# A helical minibinder against a Flavobacterium toxin, swap by swap

The starting design was a helical minibinder of 91 residues, modelled against a RelE/ParE family toxin from a type II toxin-antitoxin system of an unclassified Flavobacterium.

Target sequence: MKIKFSKIAQLEYEEIIYYLYDNFGKEKATKFSDLLKQNLKQVKQFPESFSFFQNTDKRKFMVNPYITVIYYVNKDLECVEILNFWFNRSNPEVLLQHL

Starting binder: SERRKRQVRRRFAELSERLARTARREGSEEAGGIDRIRREVAARDDLTAAELAEFAAALERAVKASGSPRQANFLIRMLILVKRLKRLERQ

Backbone model:
């Protein structure tokens, strides 16, 4: 299956990468990108292997303990749509220090 | 760059509107605490680093006070953008 990022997901990815690069440097930003790529490889091969997000028809996987990716399997278009990123914690001090 | 600052402000406004829509749908209000920040960040290109730091602190408090995971997610993204705007202002 193809992987397609929504416009919103693309913007959210860039915002996370900018934050990581600006505050922790290239190594931390590259690590996030590499973890995402590993998860996307699994989703591309096994699109329905991850659990559903809440009570929706959308699925989720965690990039790390703080960031979850929400996606939809569009069987008609043979496409996995990456919809948005979700923060797993509500404490911004802990979240922004540990991304 | 002024272009990057405008892009950040535009994105902040979009998230603020989505937060407002989410609050209405959930029957809850994030009223008062961030209304001024929303207007100031959208309207002004002359915000100082000190003003932006004050706004970041207020957004942190709003995240901690939020009982809604969806609203908290929008507030966290708005906080990230204010911090980025503060960094760009110092450049």
């Amino acid at each position: 299956m193809k992987i397609k990022f929504s416009k919103i997901a693309q913007l959210e990815y860039e915002e996370i990468i900018y934050y990581l690069y600006d505050n922790f440097g290239k190594e931390k930003a590259t690590k996030f990108s590499d973890l995402l790529k590993q998860n996307l490889k699994q989703v591309k091969q096994f699109p329905e292997s991850f659990s559903f997000f809440q009570n929706t028809d959308k699925r989720k996987f965690m990039v790390n303990p703080y960031i979850t990716v929400i996606y939809y399997v569009n069987k008609d278009l043979e496409c996995v749509e990456i919809l948005n990123f979700w923060f797993n914690r509500s404490n911004p001090e802990v979240l922004l220090q540990h991304l | 760059s002024e272009r990057r600052k405008r892009q950040v402000r535009r994105r902040f406004a979009e998230l603020s509107e989505r937060l407002a829509r989410t609050a209405r749908r959930e029957g809850s209000e994030e009223a008062g605490g961030i209304d001024r920040i929303r207007r100031e960040v959208a309207a002004r290109d002359d915000l100082t680093a000190a003003e932006l730091a004050e706004f970041a602190a207020a957004l942190e408090r709003a995240v901690k006070a939020s009982g809604s995971p969806r609203q908290a997610n929008f507030l966290i993204r708005m906080l990230i953008l204010v911090k980025r705007l503060k960094r760009l202002e110092r450049q």

The binder sat mainly on its fourth helix. Toward one end of that helix, Pro69, Arg70, Asn73, Ile76 and Arg77 gathered around the target's Trp86 and Phe87, two aromatic residues on a strand. Farther along, Ile80, Leu81, Arg84 and Arg87 lay against a target helix bearing Glu15, Tyr18, Tyr19 and Asp22. The binder's first helix reached the same target helix through Arg11, while its third rested against the target's Pro92.

Each round made one or more swaps in the template, meaning the best design up to that point. All structures and outcomes here came from computer prediction, and none from an experiment.

## The aromatic strand

Round 1 tried N73S. The binder's Asn73 had rested against the target's Trp86 and Phe87 and made a hydrogen bond to the Phe87 backbone. Against the template, the N73S variant lost heavily on predicted affinity. It had no reliable bound position, so there were no new contacts to inspect. Serine can form hydrogen bonds, but it may have been too short to reach that backbone.

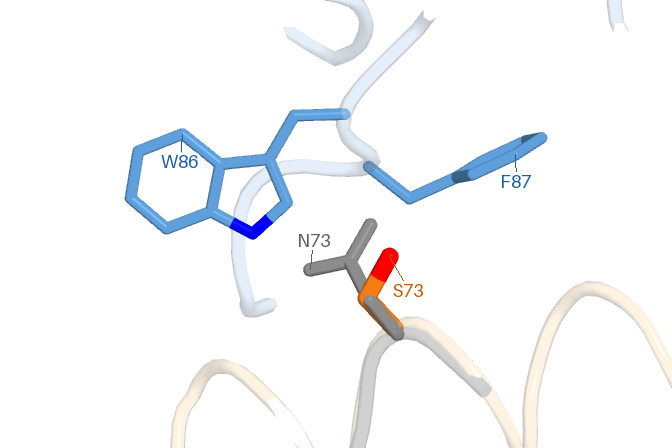
N73S beside the target's Trp86 and Phe87, with the old side chain in gray, the new one in orange and target residues in blue. These views use one predicted model apiece and draw its polar contacts as dashes; only those that persist from model to model count as bonds in the text.

Round 2 made the swap I76W, where the binder's isoleucine had touched the target's Phe87 and Leu95. Modelled in complex with the target, the variant seemed a weaker binder. Its placement was uncertain, though a plausible reading is that tryptophan's double ring was too bulky for the site.

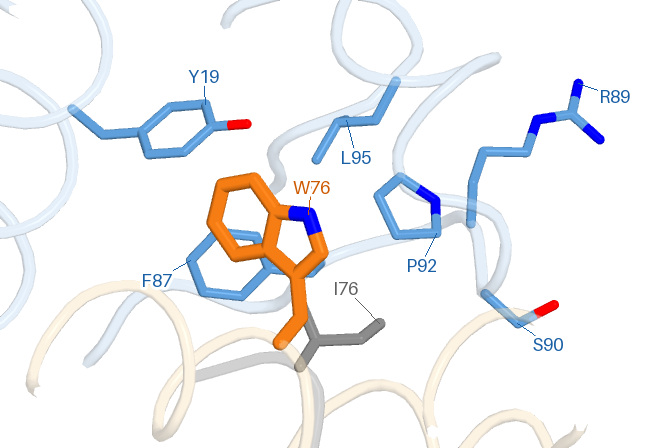
I76W among target residues including Phe87, Pro92 and Leu95.

## The acidic helix and a binder loop outside the interface

Round 3 introduced E30P in a binder loop, at a glutamate with no consistent target contact. In our computational screen, E30P was predicted to strengthen binding, and it entered the template. The proline made no lasting contact either. Elsewhere, the binder's Lys64 gained contact with the target's Glu93, while its Ile80 and Lys83 left the target's Leu96. Proline restricts the backbone and may have steadied the loop, but the contacts gave no clear explanation.

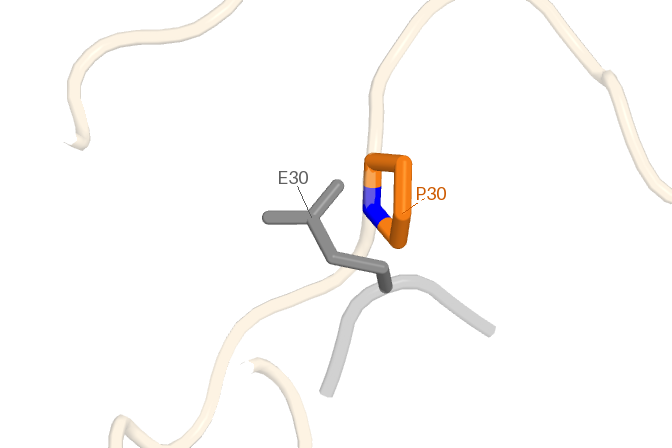
E30P in the binder, with no target residue near enough to draw.

Round 4 reversed a charge with R84E. In this template, the binder's Arg84 leaned on the target's Tyr18. Here the swap sharply lowered predicted binding. No dependable complex emerged. The target's Asp22 was nearby and had paired with this arginine in the starting design, so repulsion between two acidic side chains was a likely cause.

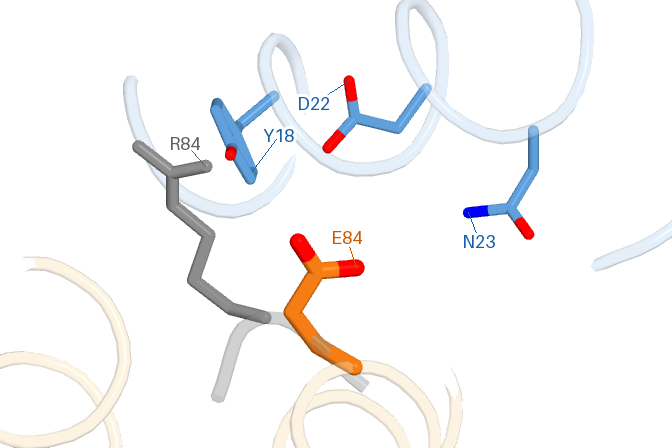
R84E near the target's Tyr18, Asp22 and Asn23.

Round 5 combined E29P+R38K, in the binder's loop and second helix respectively. Neither old residue had kept a steady hold on the target. The double variant beat the template on predicted affinity, and both swaps were carried forward. The new residues also stayed out of the interface, although the binder's Arg77 regained packing against the target's Glu12, and its Ile80 against the target's Leu96. The effect was presumably indirect, and neither swap could be credited alone.

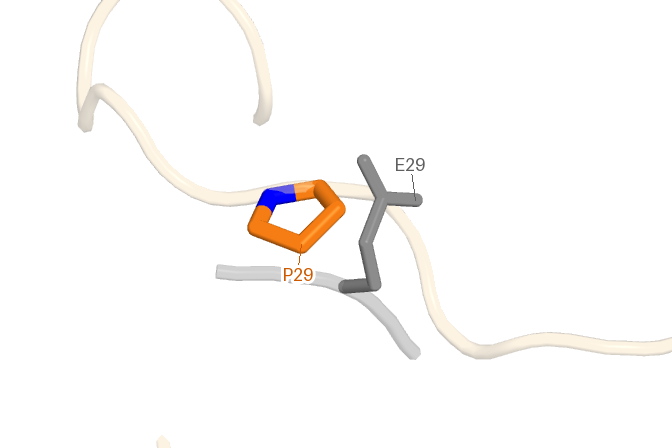
E29P in the binder, too far from the target for any of its residues to appear.

## Around the target's Glu12 and Glu15

Round 6 tested R77K. The binder's Arg77 had packed against the target's Glu12 and Phe87, forming a salt bridge with Glu12 and a hydrogen bond to the backbone of the target's Phe85. In the modelled complex, the R77K variant looked a much stronger binder, and it became the template. Lysine kept all of those interactions, so the contacts alone did not explain the gain. Its compact charged tip may have fitted between helix and strand more easily than arginine's broad, flat one.

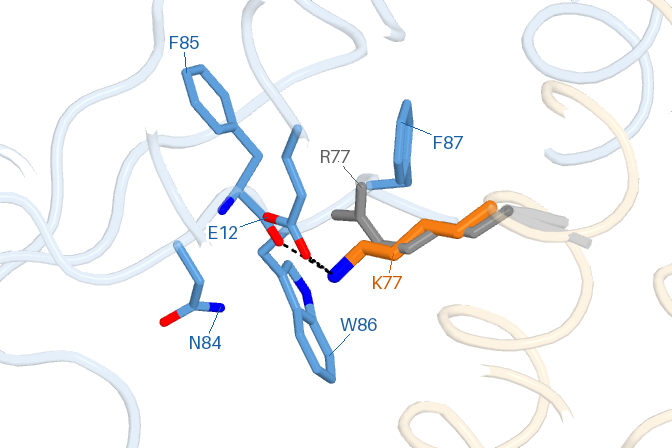
R77K with target residues including Glu12, Phe85 and Phe87.

Round 7 brought in L81R, at a binder leucine that had lain against the target's Glu15. The screen predicted that L81R would weaken binding greatly. The arginine kept that contact and added a salt bridge to Glu15. Meanwhile the binder's Arg70 lost the target's Trp86, and its Ile76 picked up the target's Ser90. Glu15 already had a partner in the binder's Arg11, so another arginine may have crowded the site and shifted the helix. An added salt bridge did not guarantee a better design.

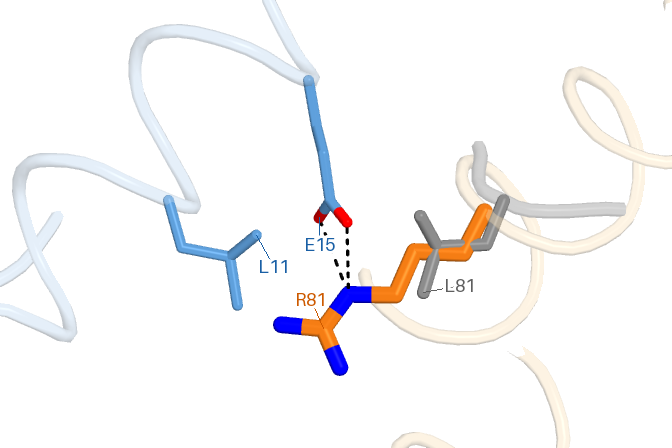
L81R next to the target's Leu11 and Glu15.

Round 8 applied K77Q to the binder lysine that linked the target's Glu12, Phe87 and Phe85 backbone. Here computed binding fell steeply, and lysine stayed. Glutamine still touched Glu12 and Phe87 but made neither the salt bridge nor the backbone hydrogen bond. The binder's Glu60 also came close to the target's like-charged Glu93. Together with round 6, this suggested that the position needed a positive charge, with the shape of the charged group mattering too.

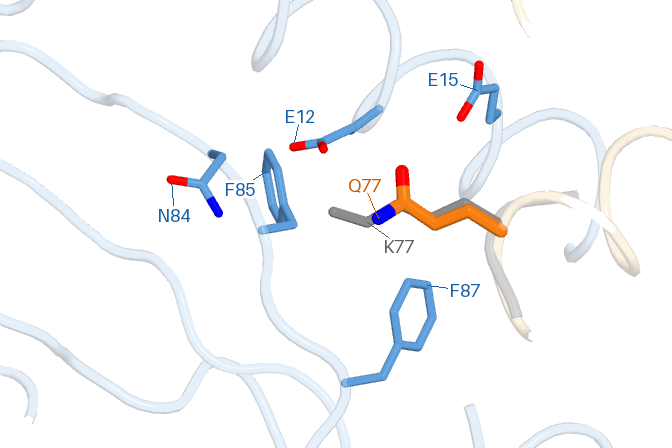
K77Q facing target residues including Glu12, Phe85 and Phe87.

Round 9 placed R18I on the binder's first helix, where the arginine had only grazed the target's Ile8. Set against the template, the variant lost on predicted affinity. Isoleucine found no regular partner, and the binder's Arg11 gave up packing on the target's Leu11 while gaining a salt bridge with its Glu12. That rearrangement may have mattered, but the cause remained unclear.

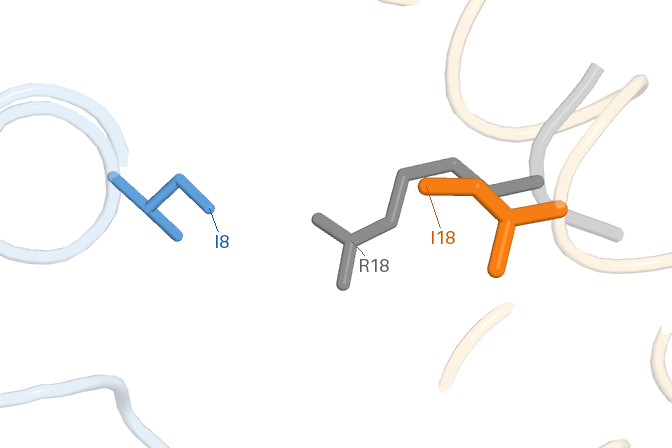
R18I and the target's Ile8.

## Both ends of the binder's fourth helix

Round 10 tried N73Y, replacing the binder asparagine that touched the target's Trp86 and hydrogen-bonded to its Phe87 backbone. Modelled with the target, this variant appeared to be a far weaker binder. It could not be placed with confidence. An aromatic ring might seem a natural match for aromatic neighbours, but tyrosine probably could not fit while preserving the backbone bond.

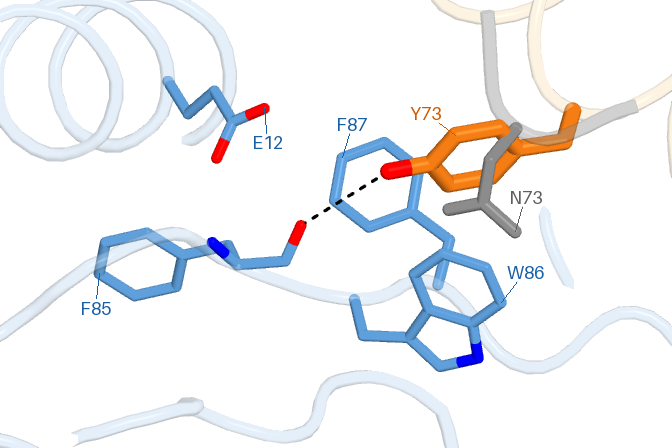
N73Y alongside the target's Glu12, Phe85, Trp86 and Phe87.

Round 11 paired N73M+R87G. The binder's Asn73 had held the target strand at Trp86 and Phe87, and the binder's Arg87 had rested on the target's Asp22. In our screen, the pair was predicted to weaken binding severely. The model settled on no trustworthy arrangement. Methionine lacks asparagine's hydrogen-bonding amide, while glycine removes a side chain and tends to loosen helices, so either or both could have been responsible.

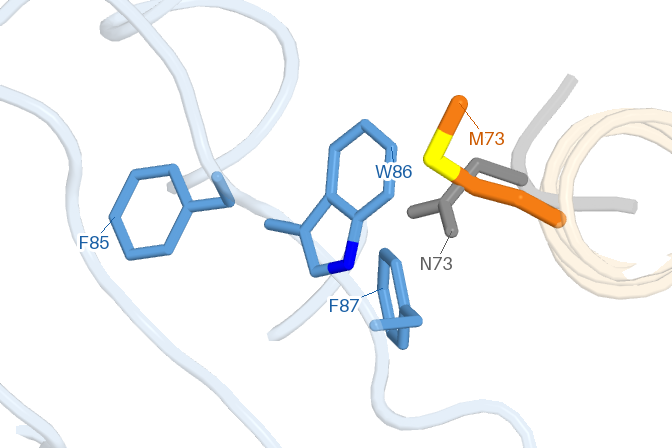
N73M by the target's Phe85, Trp86 and Phe87.

Round 12 made the swap R84N. By now the binder's Arg84 both touched the target's Tyr18 and formed a salt bridge with its Asp22. Here predicted binding held about steady, and the template kept arginine. Asparagine packed against the target's Tyr18 and Tyr19 and hydrogen-bonded to its Glu15 backbone, while the binder's Leu88 also reached Tyr18. These contacts may have made up for the missing salt bridge. The trouble in round 4 therefore seemed to lie more in adding a negative charge than in removing a positive one.

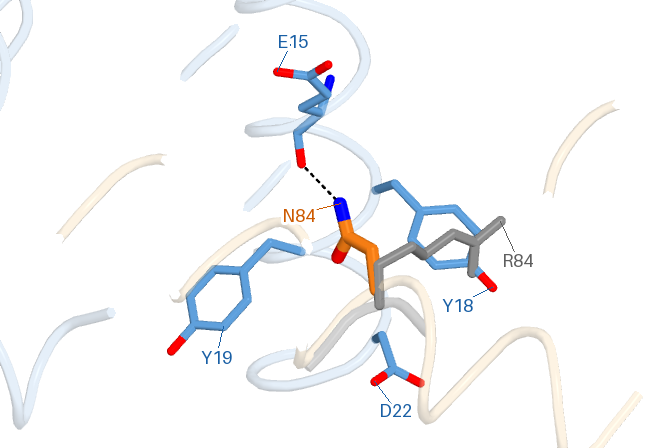
R84N amid the target's Glu15, Tyr18, Tyr19 and Asp22.

Round 13 tested N73Q, lengthening the binder side chain that met the target's Trp86 and Phe87 by one carbon. The variant roughly tied with the template on predicted affinity and was not adopted. Glutamine retained both contacts and the hydrogen bond to the Phe87 backbone, and the binder's Arg11 added packing against the target's Glu15. This pointed to the amide group, shared by asparagine and glutamine, as the feature that counted.

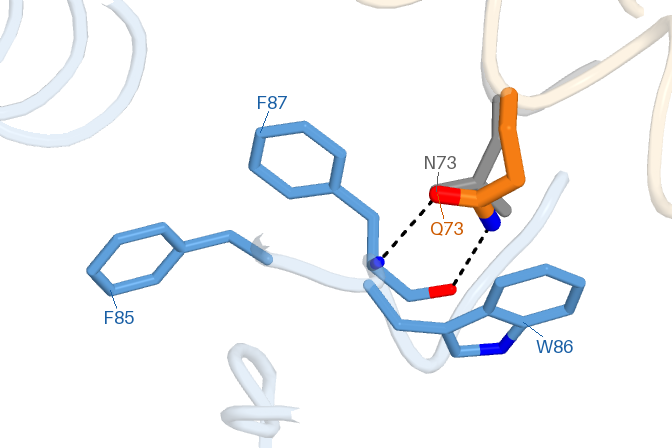
N73Q against the target's Phe85, Trp86 and Phe87.

## The target's leucine patch

Round 14 introduced I76L, at the binder isoleucine that sat against the target's Phe87 and Leu95. In the modelled complex, the variant seemed about as good a binder as the template, which stayed unchanged. Leucine kept both partners and also touched the target's Pro92. The site apparently accepted either branching pattern in a hydrophobic side chain of this size.

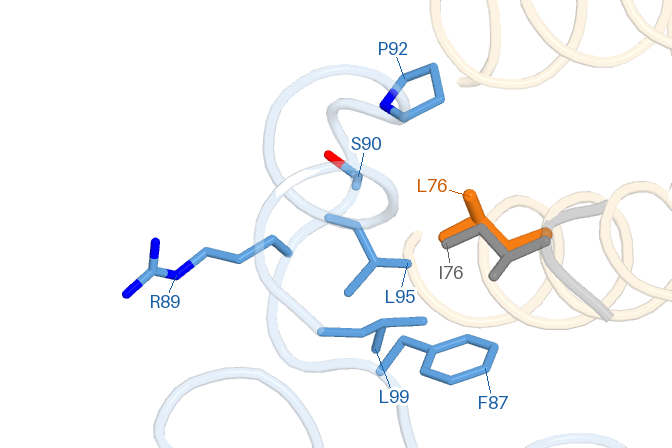
I76L with target residues including Phe87, Pro92 and Leu95.

Round 15 tried K83Y, where the binder's lysine had just brushed the target's Tyr19. The screen predicted that binding would be essentially unchanged, and the swap was not kept. Tyrosine settled against the target's Tyr19 and Leu96. Perhaps this position was too peripheral for the extra packing to count for much.

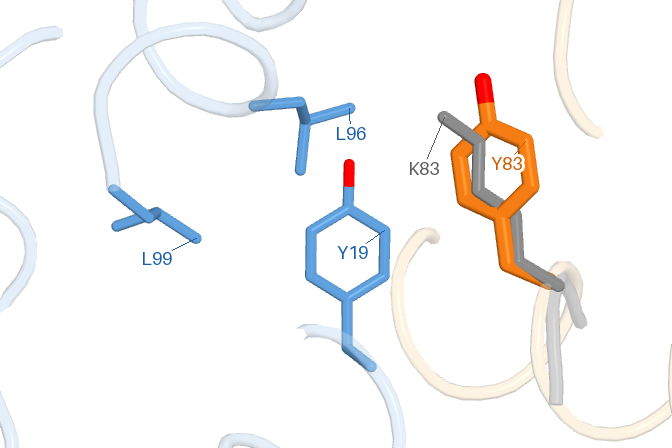
K83Y near the target's Tyr19, Leu96 and Leu99.

## From the acidic helix across to the strand

Round 16 put R11M into the binder's first helix. Arg11 had packed against the target's Leu11 and formed a salt bridge with its Glu15. Here the swap cut predicted binding substantially. Methionine touched the target's Leu11, Glu12 and Glu15 but had no charge to offer them. The binder's Arg84 took up a salt bridge with Glu15, and its Arg4 met the target's Tyr18. Those additions apparently could not replace a positive charge at this spot.

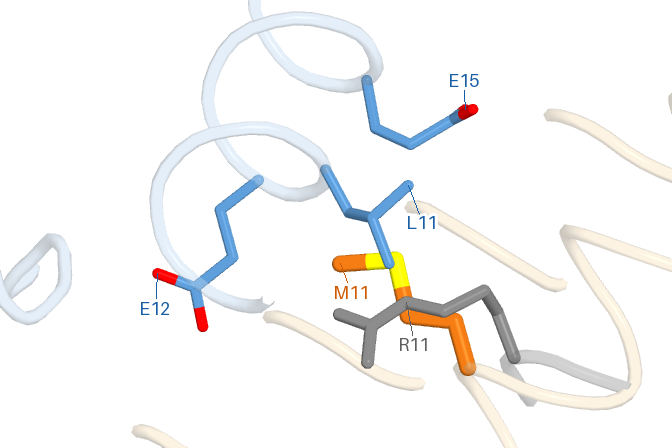
R11M opposite the target's Leu11, Glu12 and Glu15.

Round 17 combined P69D+N73F. Both old binder residues had touched the target's Trp86, and Asn73 had also gripped its Phe87. Against the template, the double variant lost by a wide margin on predicted affinity. No convincing bound structure was found. Phenylalanine's side chain could not supply the backbone hydrogen bond, and aspartate put a charge where proline had offered a nonpolar ring, but their separate effects were unknown.

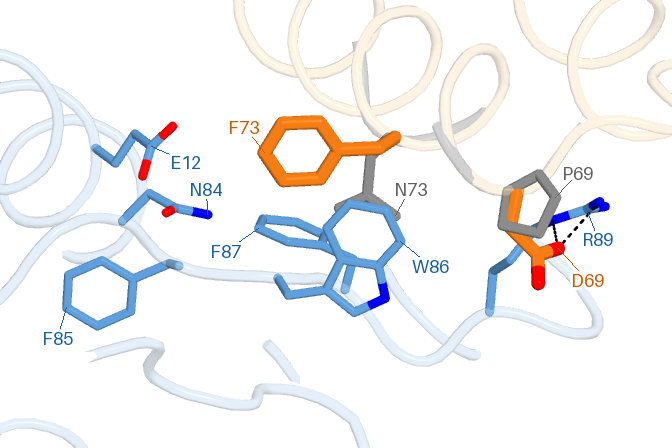
P69D+N73F with target residues including Phe85, Trp86 and Phe87.

Round 18 ran I76W on the updated template, whose Ile76 still contacted the target's Phe87 and Leu95. Modelled on the target, the variant seemed a weaker binder, as in round 2. This time it could be placed, with tryptophan touching the target's Phe87, Pro92, Leu95 and Leu96. The wider contact did not help, possibly because accommodating the large ring strained the fit nearby.

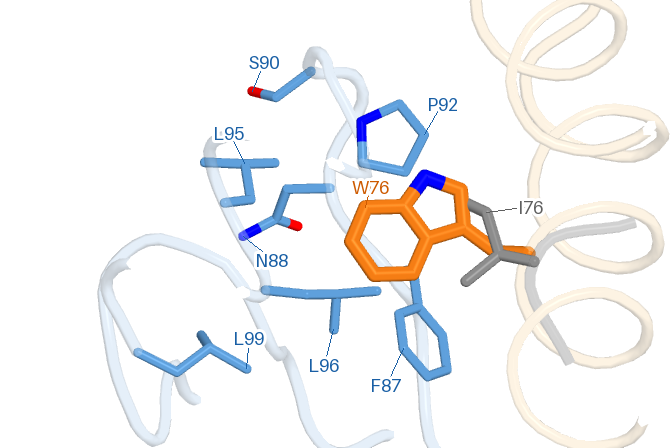
I76W surrounded by target residues including Phe87, Pro92, Leu95 and Leu96.

Round 19 tested N73V at the binder asparagine that packed against the target's Trp86 and bonded to its Phe87 backbone. In our computational screen, N73V was predicted to weaken binding drastically. The binder's position was left unresolved. Valine is close to asparagine in size but has no amide, which fitted the idea that this site depended on a well-placed hydrogen bond.

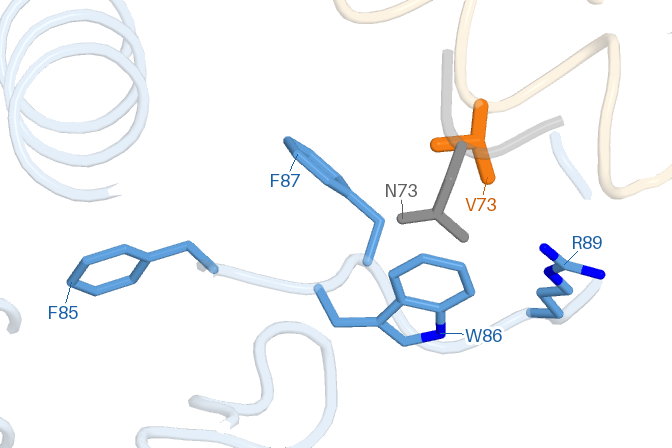
N73V beside the target's Phe85, Trp86, Phe87 and Arg89.

## The interface as a whole

The best design was the template established in round 6, carrying E29P+E30P+R38K+R77K. It was predicted to bind far better than the starting design, and its interface was modelled with confidence. Of its swaps, only R77K lay in steady contact with the target.

Final binder: SERRKRQVRRRFAELSERLARTARREGSPPAGGIDRIKREVAARDDLTAAELAEFAAALERAVKASGSPRQANFLIKMLILVKRLKRLERQ

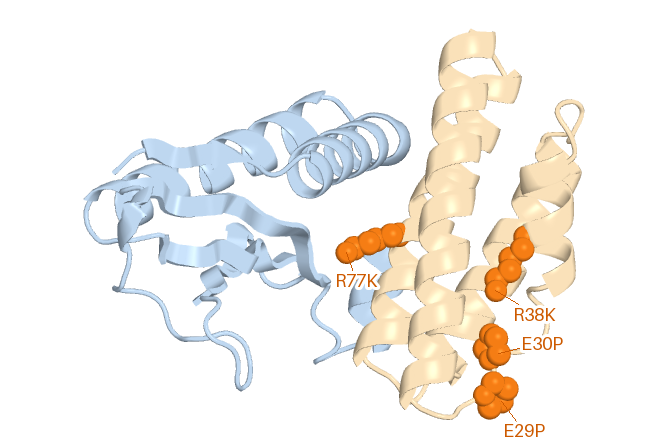
The final complex, with the target in pale blue, the binder in pale orange and side chains that differ from the start as orange spheres.

For this target, the predictions favored a binder that hydrogen-bonded to the strand backbone and met the neighbouring glutamates with positive charges. Binder position 73 needed an amide, asparagine or glutamine, to reach the backbone of the target's Phe87. Position 77 did best with lysine, linking the target's Glu12 to its Phe85 backbone, and position 11 favored arginine over methionine opposite the target's Glu15. Position 76 suited a medium-sized hydrophobic residue, isoleucine or leucine, against the target's Phe87 and Leu95.

There was more freedom at binder positions 83 and 84, which tolerated tyrosine and asparagine respectively, and proline at loop position 30 helped from outside the interface. The predictions argued against losing the amide at 73 or the charge at 11 or 77, and against tryptophan at 76, arginine at 81, glutamate at 84 and isoleucine at 18. They favored preserving a few well-placed polar interactions over simply adding more contact.